User: The target is the minor allergen Alt a 7 from Alternaria alternata.

Target sequence: MAPKIAIVYYSMYGHIKKMADAELKGIQEAGGDAKLFQVAETLPQEVLDKMYAPPKDSSVPVLEDPAVLEEFDGILFGIPTRYGNFPAQFKTFWDKTGKQWQQGAFWGKYAGVFVSTGTLGGGQETTAITSMSTLVDHGFIYVPLGYKTAFSMLANLDEVHGGSPWGAGTFSAGDGSRQPSELELNIAQAQGKAFYEAVAKAHQ

Starting binder: SFVMESLETFADYRYDPEADDEVVADHAEDALEDFREALPGNPEAEELLEEGEEILEEIRRGDLSEEELQELLDELANVIFDIHAVFKKEQ

Co-folded model of the target and the binder:
């Protein structure tokens, strides 16, 4: 029986969304499928307009109720960093999960992360590590990207790229102008493929 | 510089009804400093940065009614968003 995979992200300017699409492509390459969700925005539309935020992708359902995630076997979380951790929008989502925590509704599900930061040294590994404390509180089993399927890409020193053995990543630059590179998207695709394969193997 | 992160953090705090106004002011200062670094020598930005710093000084003087404080925080937010608009034009 095929495992059910969700990809849950927050993205204001689209960087994490592009990475999420690459993760989905990797899952599909492995012969699976995944459902994309975006966490609810907390800022008023008027404020988003003043910040020049592009419209959210309306084809991706907004994840309001954590109970929706209870049917999935594996979840990849896409996290734009805020001071080495989740953005406020993601923390608002996690604040709704008290019932799931009490009931162990997420216990034994598989989780991985992919991240964005502005610059090198901006917390890509840190964001993955700190987000893991939230995942551990819910009883998730972490699935790393690792090196087995992504070594040559992660070890590439000929161009700047995000990512680590914790998960895929992208640099948006401090001004948000940098888009995910082909290398970063390929790492995310490799993560999606490896994640699906790991969950499918364990789910039997 | 992390100008987009400080702008986004300021917005999250300003529009959180539970946020401490002193913390909002601290994040506003961080945003102003990051925009100053990102827009060196820009005359429009320099004018707006001076305006934002004056508003911040008034806020930190600490002798304001609640209504006056919220009005100044709104003015400060508008200044920060105006600097962001200058920043977008430079890209």
């Amino acid at each position: 029986m095929a495992p059910k995979i969700a990809i849950v992200y927050y993205s204001m300017y689209g960087h994490i969304k592009k990475m999420a699409d690459a993760e989905l492509k990797g899952i599909q390459e492995a012969g699976g499928d995944a459902k994309l969700f975006q966490v609810a925005e907390t800022l008023p539309q008027e404020v988003l307009d003043k910040m020049y935020a592009p419209p959210k992708d309306s084809s991706v359902p907004v994840l309001e109720d954590p109970a929706v995630l209870e049917e999935f076997d594996g979840i990849l979380f896409g996290i734009p960093t805020r001071y080495g951790n989740f953005p406020a929008q993601f923390k608002t989502f996690w604040d709704k999960t008290g019932k799931q925590w009490q009931q162990g509704a997420f216990w034994g599900k598989y989780a991985g992360v992919f991240v964005s930061t502005g610059t090198l040294g901006g917390g890509q590994e840190t964001t993955a590590i700190t987000s893991m404390s939230t995942l551990v509180d819910h009883g998730f089993i972490y699935v790393p990207l690792g090196y087995k399927t992504a070594f040559s890409m992660l070890a590439n020193l000929d161009e700047v790229h995000g990512g680590s053995p914790w998960g895929a990543g992208t640099f948006s630059a401090g001004d948000g102008s940098r888009q995910p590179s082909e290398l970063e998207l390929n790492i995310a695709q490799a993560q999606g493929k490896a994640f699906y394969e790991a969950v499918a193997k364990a789910h039997q | 510089s992390f100008v987009m992160e400080s702008l986004e953090t300021f917005a999250d705090y300003r529009y959180d009804p539970e946020a401490d106004d002193e913390v909002v002011a601290d994040h506003a200062e961080d945003a102003l400093e990051d925009f100053r670094e990102a827009l060196p020598g820009n005359p429009e930005a320099e004018e707006l940065l001076e305006e934002g710093e004056e508003i911040l000084e008034e806020i930190r003087r600490g002798d304001l009614s609640e209504e006056e404080l919220q009005e100044l925080l709104d003015e400060l937010a508008n200044v920060i968003f105006d600097i962001h608009a200058v920043f977008k034009k430079e890209q």

All structures and binding effects here are model predictions, not measurements. What does S1Q do to the binder?

Model: S1Q ranks about the same, so the starting design remains the current lead. In the binder's opening loop, S1 only grazes target G174, while Q1 makes a backbone hydrogen bond to it. Binder V3 loses its own bond to G174, so the change looks like an even trade.

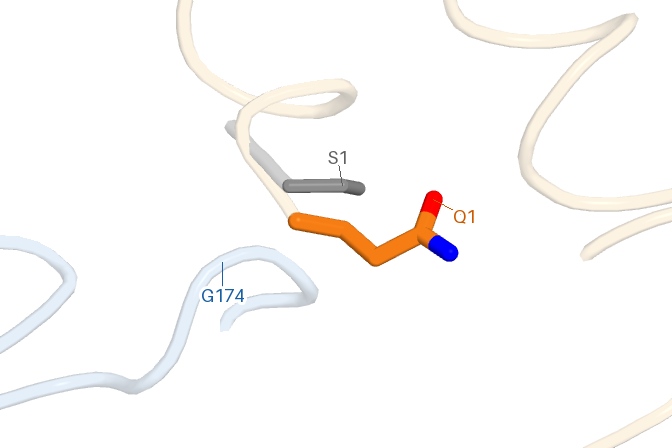
S1Q beside target G174, with the old side chain gray, the new one orange and the target blue. Dashes in these pictures mark polar contacts in a single prediction; only those that persist from model to model count as bonds in the text.

User: What about V3Q with E5Y, in helix 1?

Model: This mutant is predicted to bind worse and is dropped. Q3 loses the backbone bond to target G174. E5 lies against target R82 and hydrogen-bonds to the Y83 backbone, whereas Y5 shifts to target T81, T117 and G118. Removing an acid beside arginine may hurt, but neither substitution is isolated.

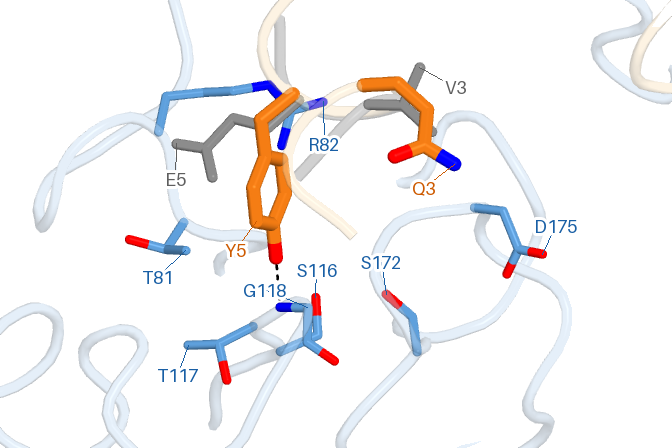
V3Q and E5Y near target T81, R82, T117, G118 and D175.

User: And E5L with D12S?

Model: The pair ranks far worse. In the current lead, E5 meets target R82 and Y83, while D12 touches target A88 and hydrogen-bonds to Q89. The model cannot place the mutant reliably, so blaming the loss of those contacts is only an inference.

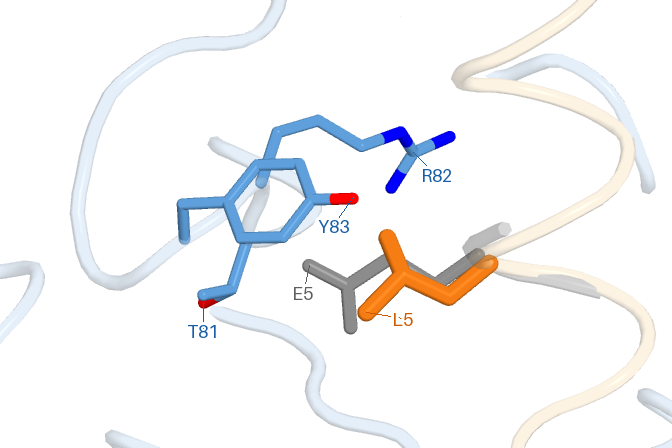
E5L with target T81, R82 and Y83.

User: How does M4F fare?

Model: M4F is disfavored by the calculation. The ring keeps methionine's contacts with target Y13, G174 and D175 and adds G176. However, binder E8 leaves target Y13, and binder N78 loses its hydrogen bond to target K50. A rigid ring may seat helix 1 less well, and M4 stays.

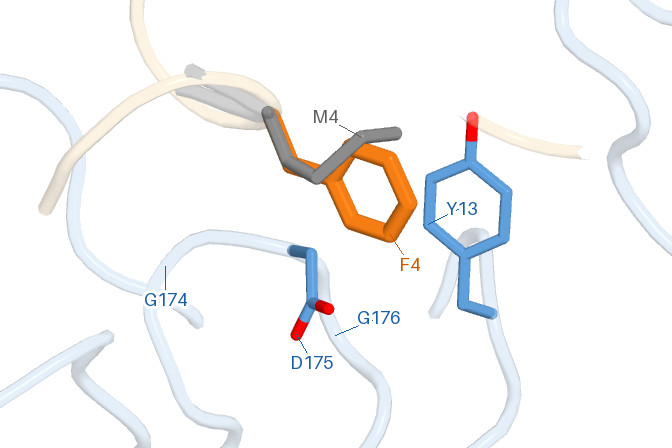
M4F among target Y13, G174, D175 and G176.

User: What happens with D12E and H27F together?

Model: The mutant ranks slightly better and becomes the current lead. The longer E12 keeps the hydrogen bond to target Q89 and reaches target R82, forming a salt bridge. In helix 2, F27 rests against target Y83, which histidine hardly reaches. Either substitution could contribute.

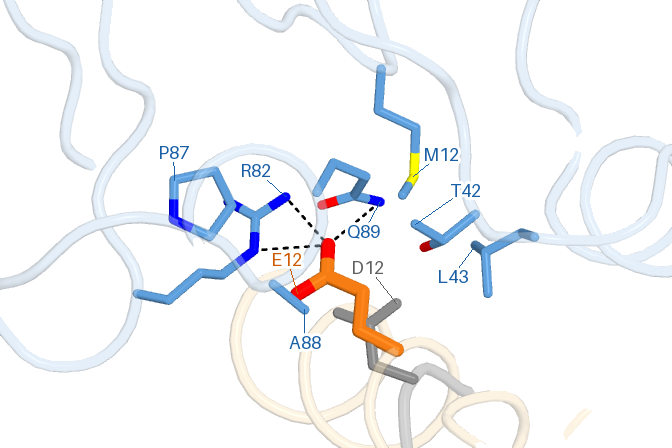
D12E with target R82, A88 and Q89.

User: What about F2N in the opening loop?

Model: F2N is predicted to strengthen binding and is carried forward. F2 lies against target T119 and G174, while N2 only skims that region. A small polar residue may suit this loop better, but the contacts do not explain the gain.

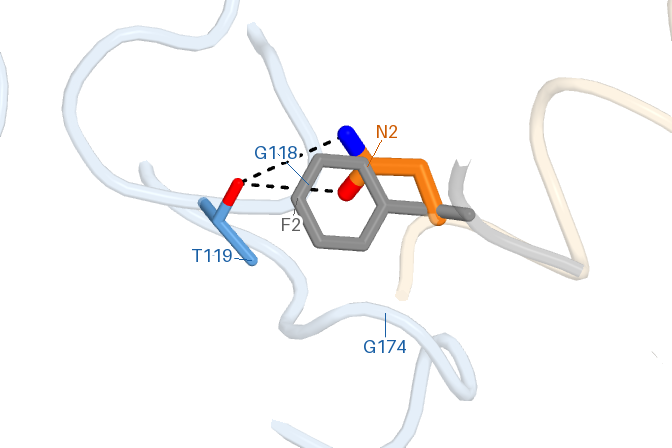
F2N near target G118, T119 and G174.

User: And E8L, in helix 1?

Model: E8L is predicted to bind far worse. Leucine still contacts target M12, Y13 and R82, and adds M51, but it cannot form glutamate's salt bridge with R82. The charge pairing appears to matter much more than extra hydrophobic contact, so E8 stays.

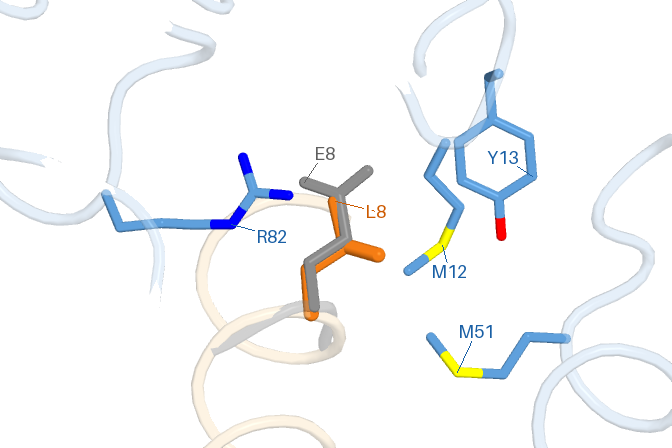
E8L among target M12, Y13, M51 and R82.

User: What do F27V and D30V do in helix 2?

Model: Together they make the design less likely to bind, by the model. F27 rests on target Y83 and D30 hydrogen-bonds to it, whereas V27 has no lasting contact and V30 only brushes it. Short, nonpolar valines probably leave that tyrosine unsupported, though their separate effects are unknown.

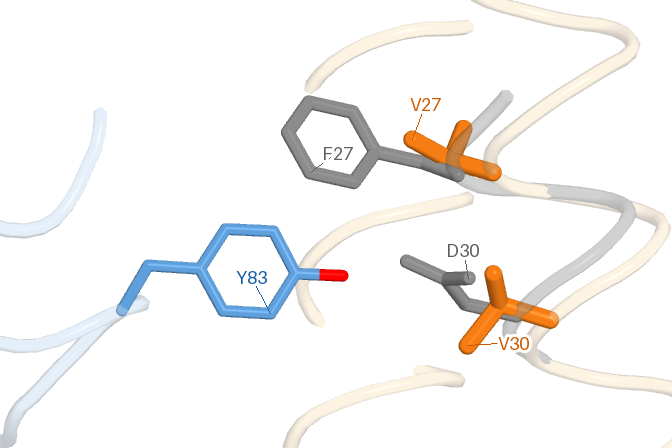
F27V and D30V beside target Y83.

User: How about Y13E on the binder?

Model: Y13E is slightly favored by the calculation and joins the current lead. This helix 1 tyrosine has no stable contact with the target, and glutamate merely grazes target A88, so the contacts offer no clear reason.

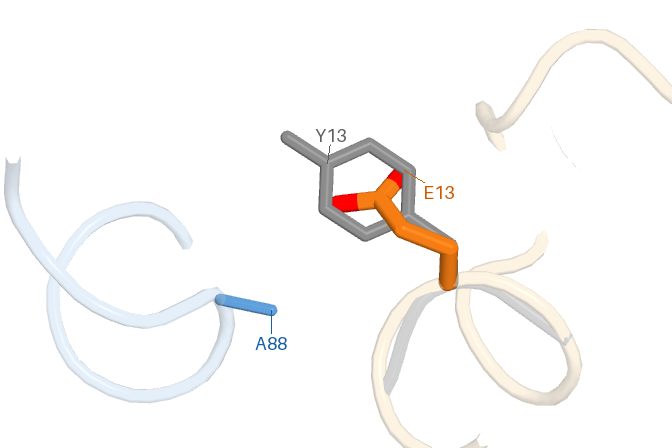
Binder Y13E near target A88.

User: What does H84F do in helix 4?

Model: H84F is predicted to bind slightly better and is kept. Both rings lie against target M51 and Y52, and the less polar phenylalanine plausibly suits that hydrophobic patch better. The gain comes despite a lost hydrogen bond between binder Q91 and target D175.

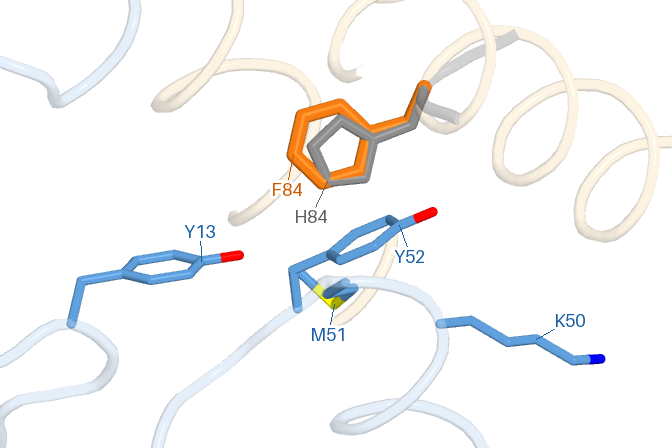
H84F with target Y13, K50, M51 and Y52.

User: What if E12D restores the aspartate?

Model: E12D ranks worse, so E12 stays. Here D12 keeps the salt bridge to target R82 and the hydrogen bond to Q89, but nestles against A88 instead of those residues. Binder D30 and N78 also lose their hydrogen bonds to target Y83 and K50. With F27 unchanged, this isolates a preference for glutamate, perhaps because its reach lets the other contacts form.

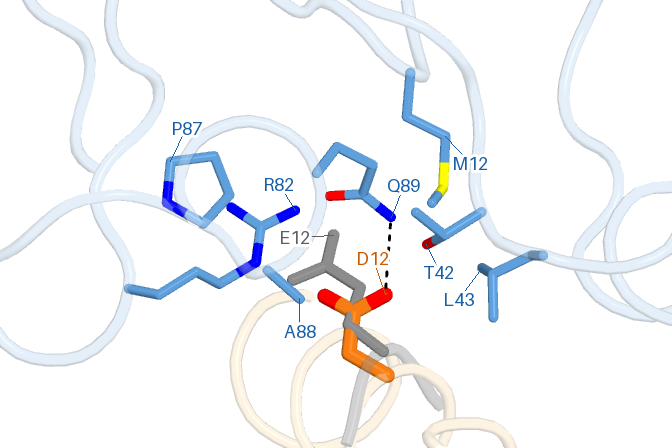
E12D with target R82, A88 and Q89.

User: And F84I?

Model: F84I leaves predicted binding about unchanged, and F84 stays. Isoleucine touches target M51 but no longer Y52. Helix 1 sheds some packing, while binder N2 gains hydrogen bonds to the backbone of target G118 and T119, which may compensate.

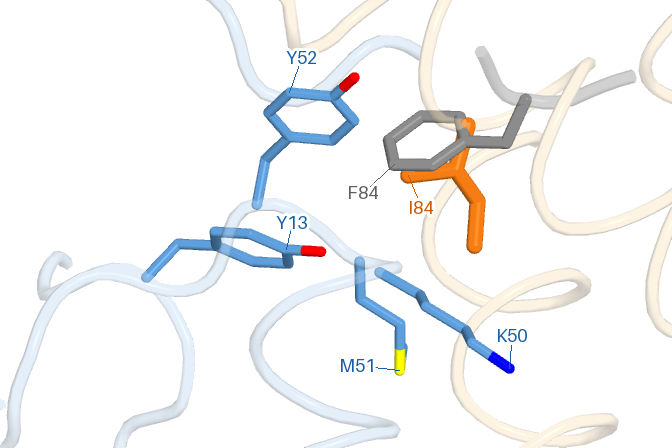
F84I with target Y13, K50, M51 and Y52.

User: How does T9E fare in helix 1?

Model: T9E is predicted to weaken binding. Glutamate keeps threonine's contact with target Y83 and adds R82, but without a salt bridge. Binder D30 and N78 lose their hydrogen bonds to the target, suggesting that another long acid here disturbs the fit.

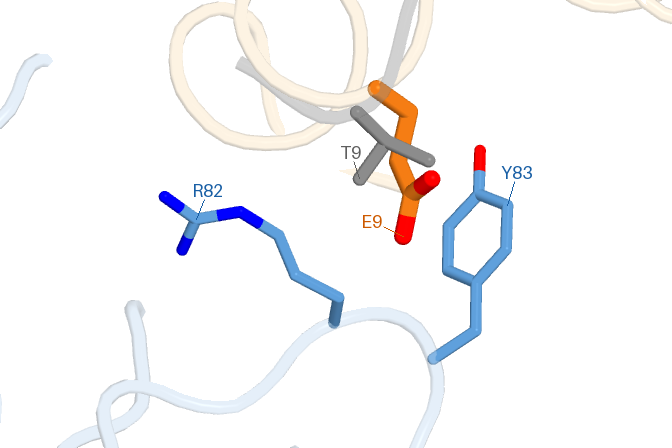
T9E beside target R82 and Y83.

User: What about reversing a charge with E13R?

Model: E13R ranks about level with the current lead and is not adopted. The faint contact with target A88 disappears, as does binder D30's bond to target Y83. Charge seems to matter little at this peripheral position.

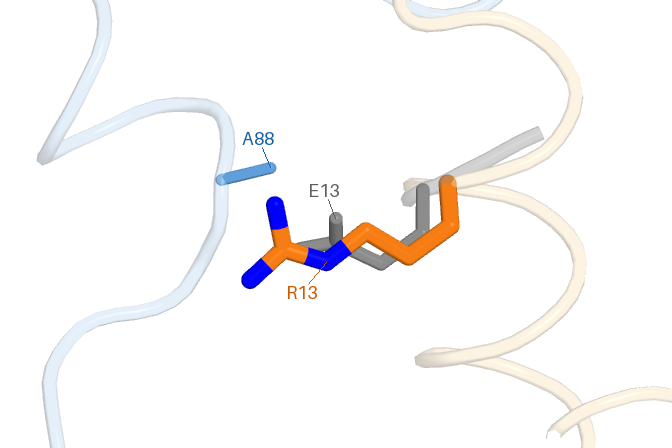
E13R near target A88.

User: And S1W with N2R?

Model: The calculation disfavors this mutant. W1 settles against target G174 and D175, making more contact than serine, while R2, like asparagine, only skims the target. Binder T9 loses contact with target Y83. Extra bulk in the loop may shift helix 1, but neither substitution can be singled out.

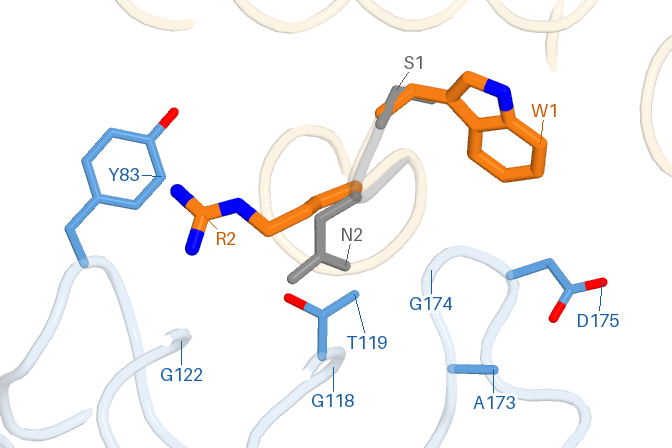
S1W and N2R near target Y83, T119, G122, G174 and D175.

User: What if E13Y brings back the binder's tyrosine?

Model: E13Y is about as likely to bind, by the model, and E13 stays. Either residue just brushes target A88. This neutral reversal suggests that the slight gain from Y13E deserves little weight.

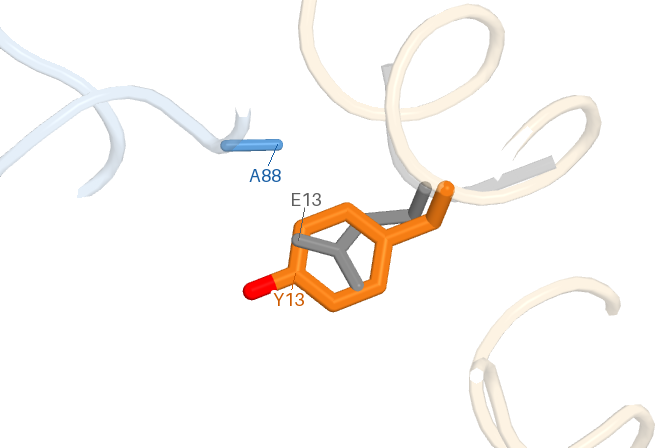
E13Y near target A88.

User: What does D16L do, in the loop after helix 1?

Model: D16L ranks slightly worse and is set aside. Aspartate has no persistent target contact, and leucine scarcely reaches target A88 and T92, while binder F81 loses contact with target V47. The hydrophobic side chain probably buries too little surface to help.

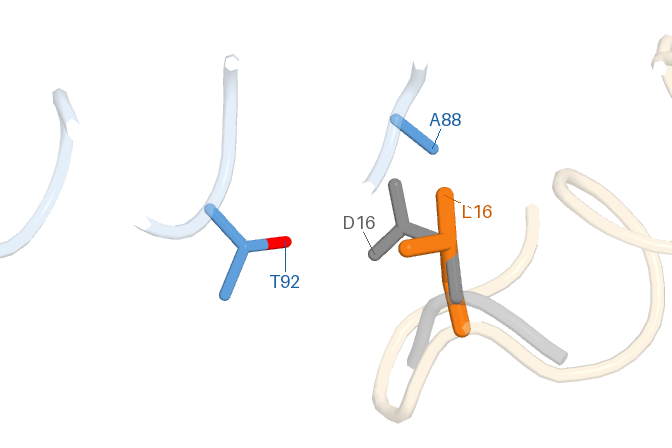
D16L near target A88 and T92.

User: Which design ranks best overall?

Model: The current lead, carrying F2N, D12E, Y13E, H27F and H84F. It is predicted to bind far better than the start, with a confidently modelled interface.

Its sequence: SNVMESLETFAEERYDPEADDEVVADFAEDALEDFREALPGNPEAEELLEEGEEILEEIRRGDLSEEELQELLDELANVIFDIFAVFKKEQ

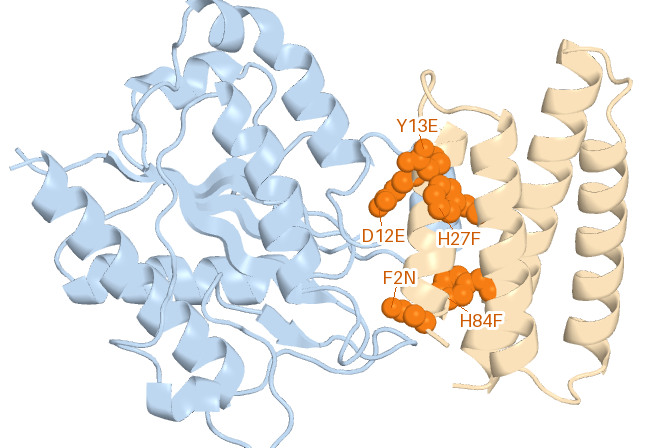
The whole final complex, with the target pale blue, the binder pale orange and side chains that differ from the start as orange spheres.

User: What does this target want from a binder?

Model: The predictions favor acids placed precisely around target R82. Binder E8 and E12 form the salt bridges, with glutamate preferred over aspartate at 12, and E5 lies alongside. Target Y83 is best served by a small T9, an aromatic F27 and a hydrogen-bonding D30, though the last two are only changed together.

Hydrophobic contacts carry much of the rest. The flexible binder M4 fits against target Y13, and the backbones of V3 and M4 bond to target G174. Binder L7, A11, Y15, F81 and F84 cover the target patch of L43, V47, M51 and Y52, with phenylalanine and isoleucine ranking alike at 84. Asparagine is favored over phenylalanine at binder position 2, while position 13 is tolerant.

The predictions argue against replacing the acids around target R82 with hydrophobic residues, adding another acid at binder position 9, putting phenylalanine at 4, enlarging positions 1 and 2 together, or stripping away the contacts with target Y83.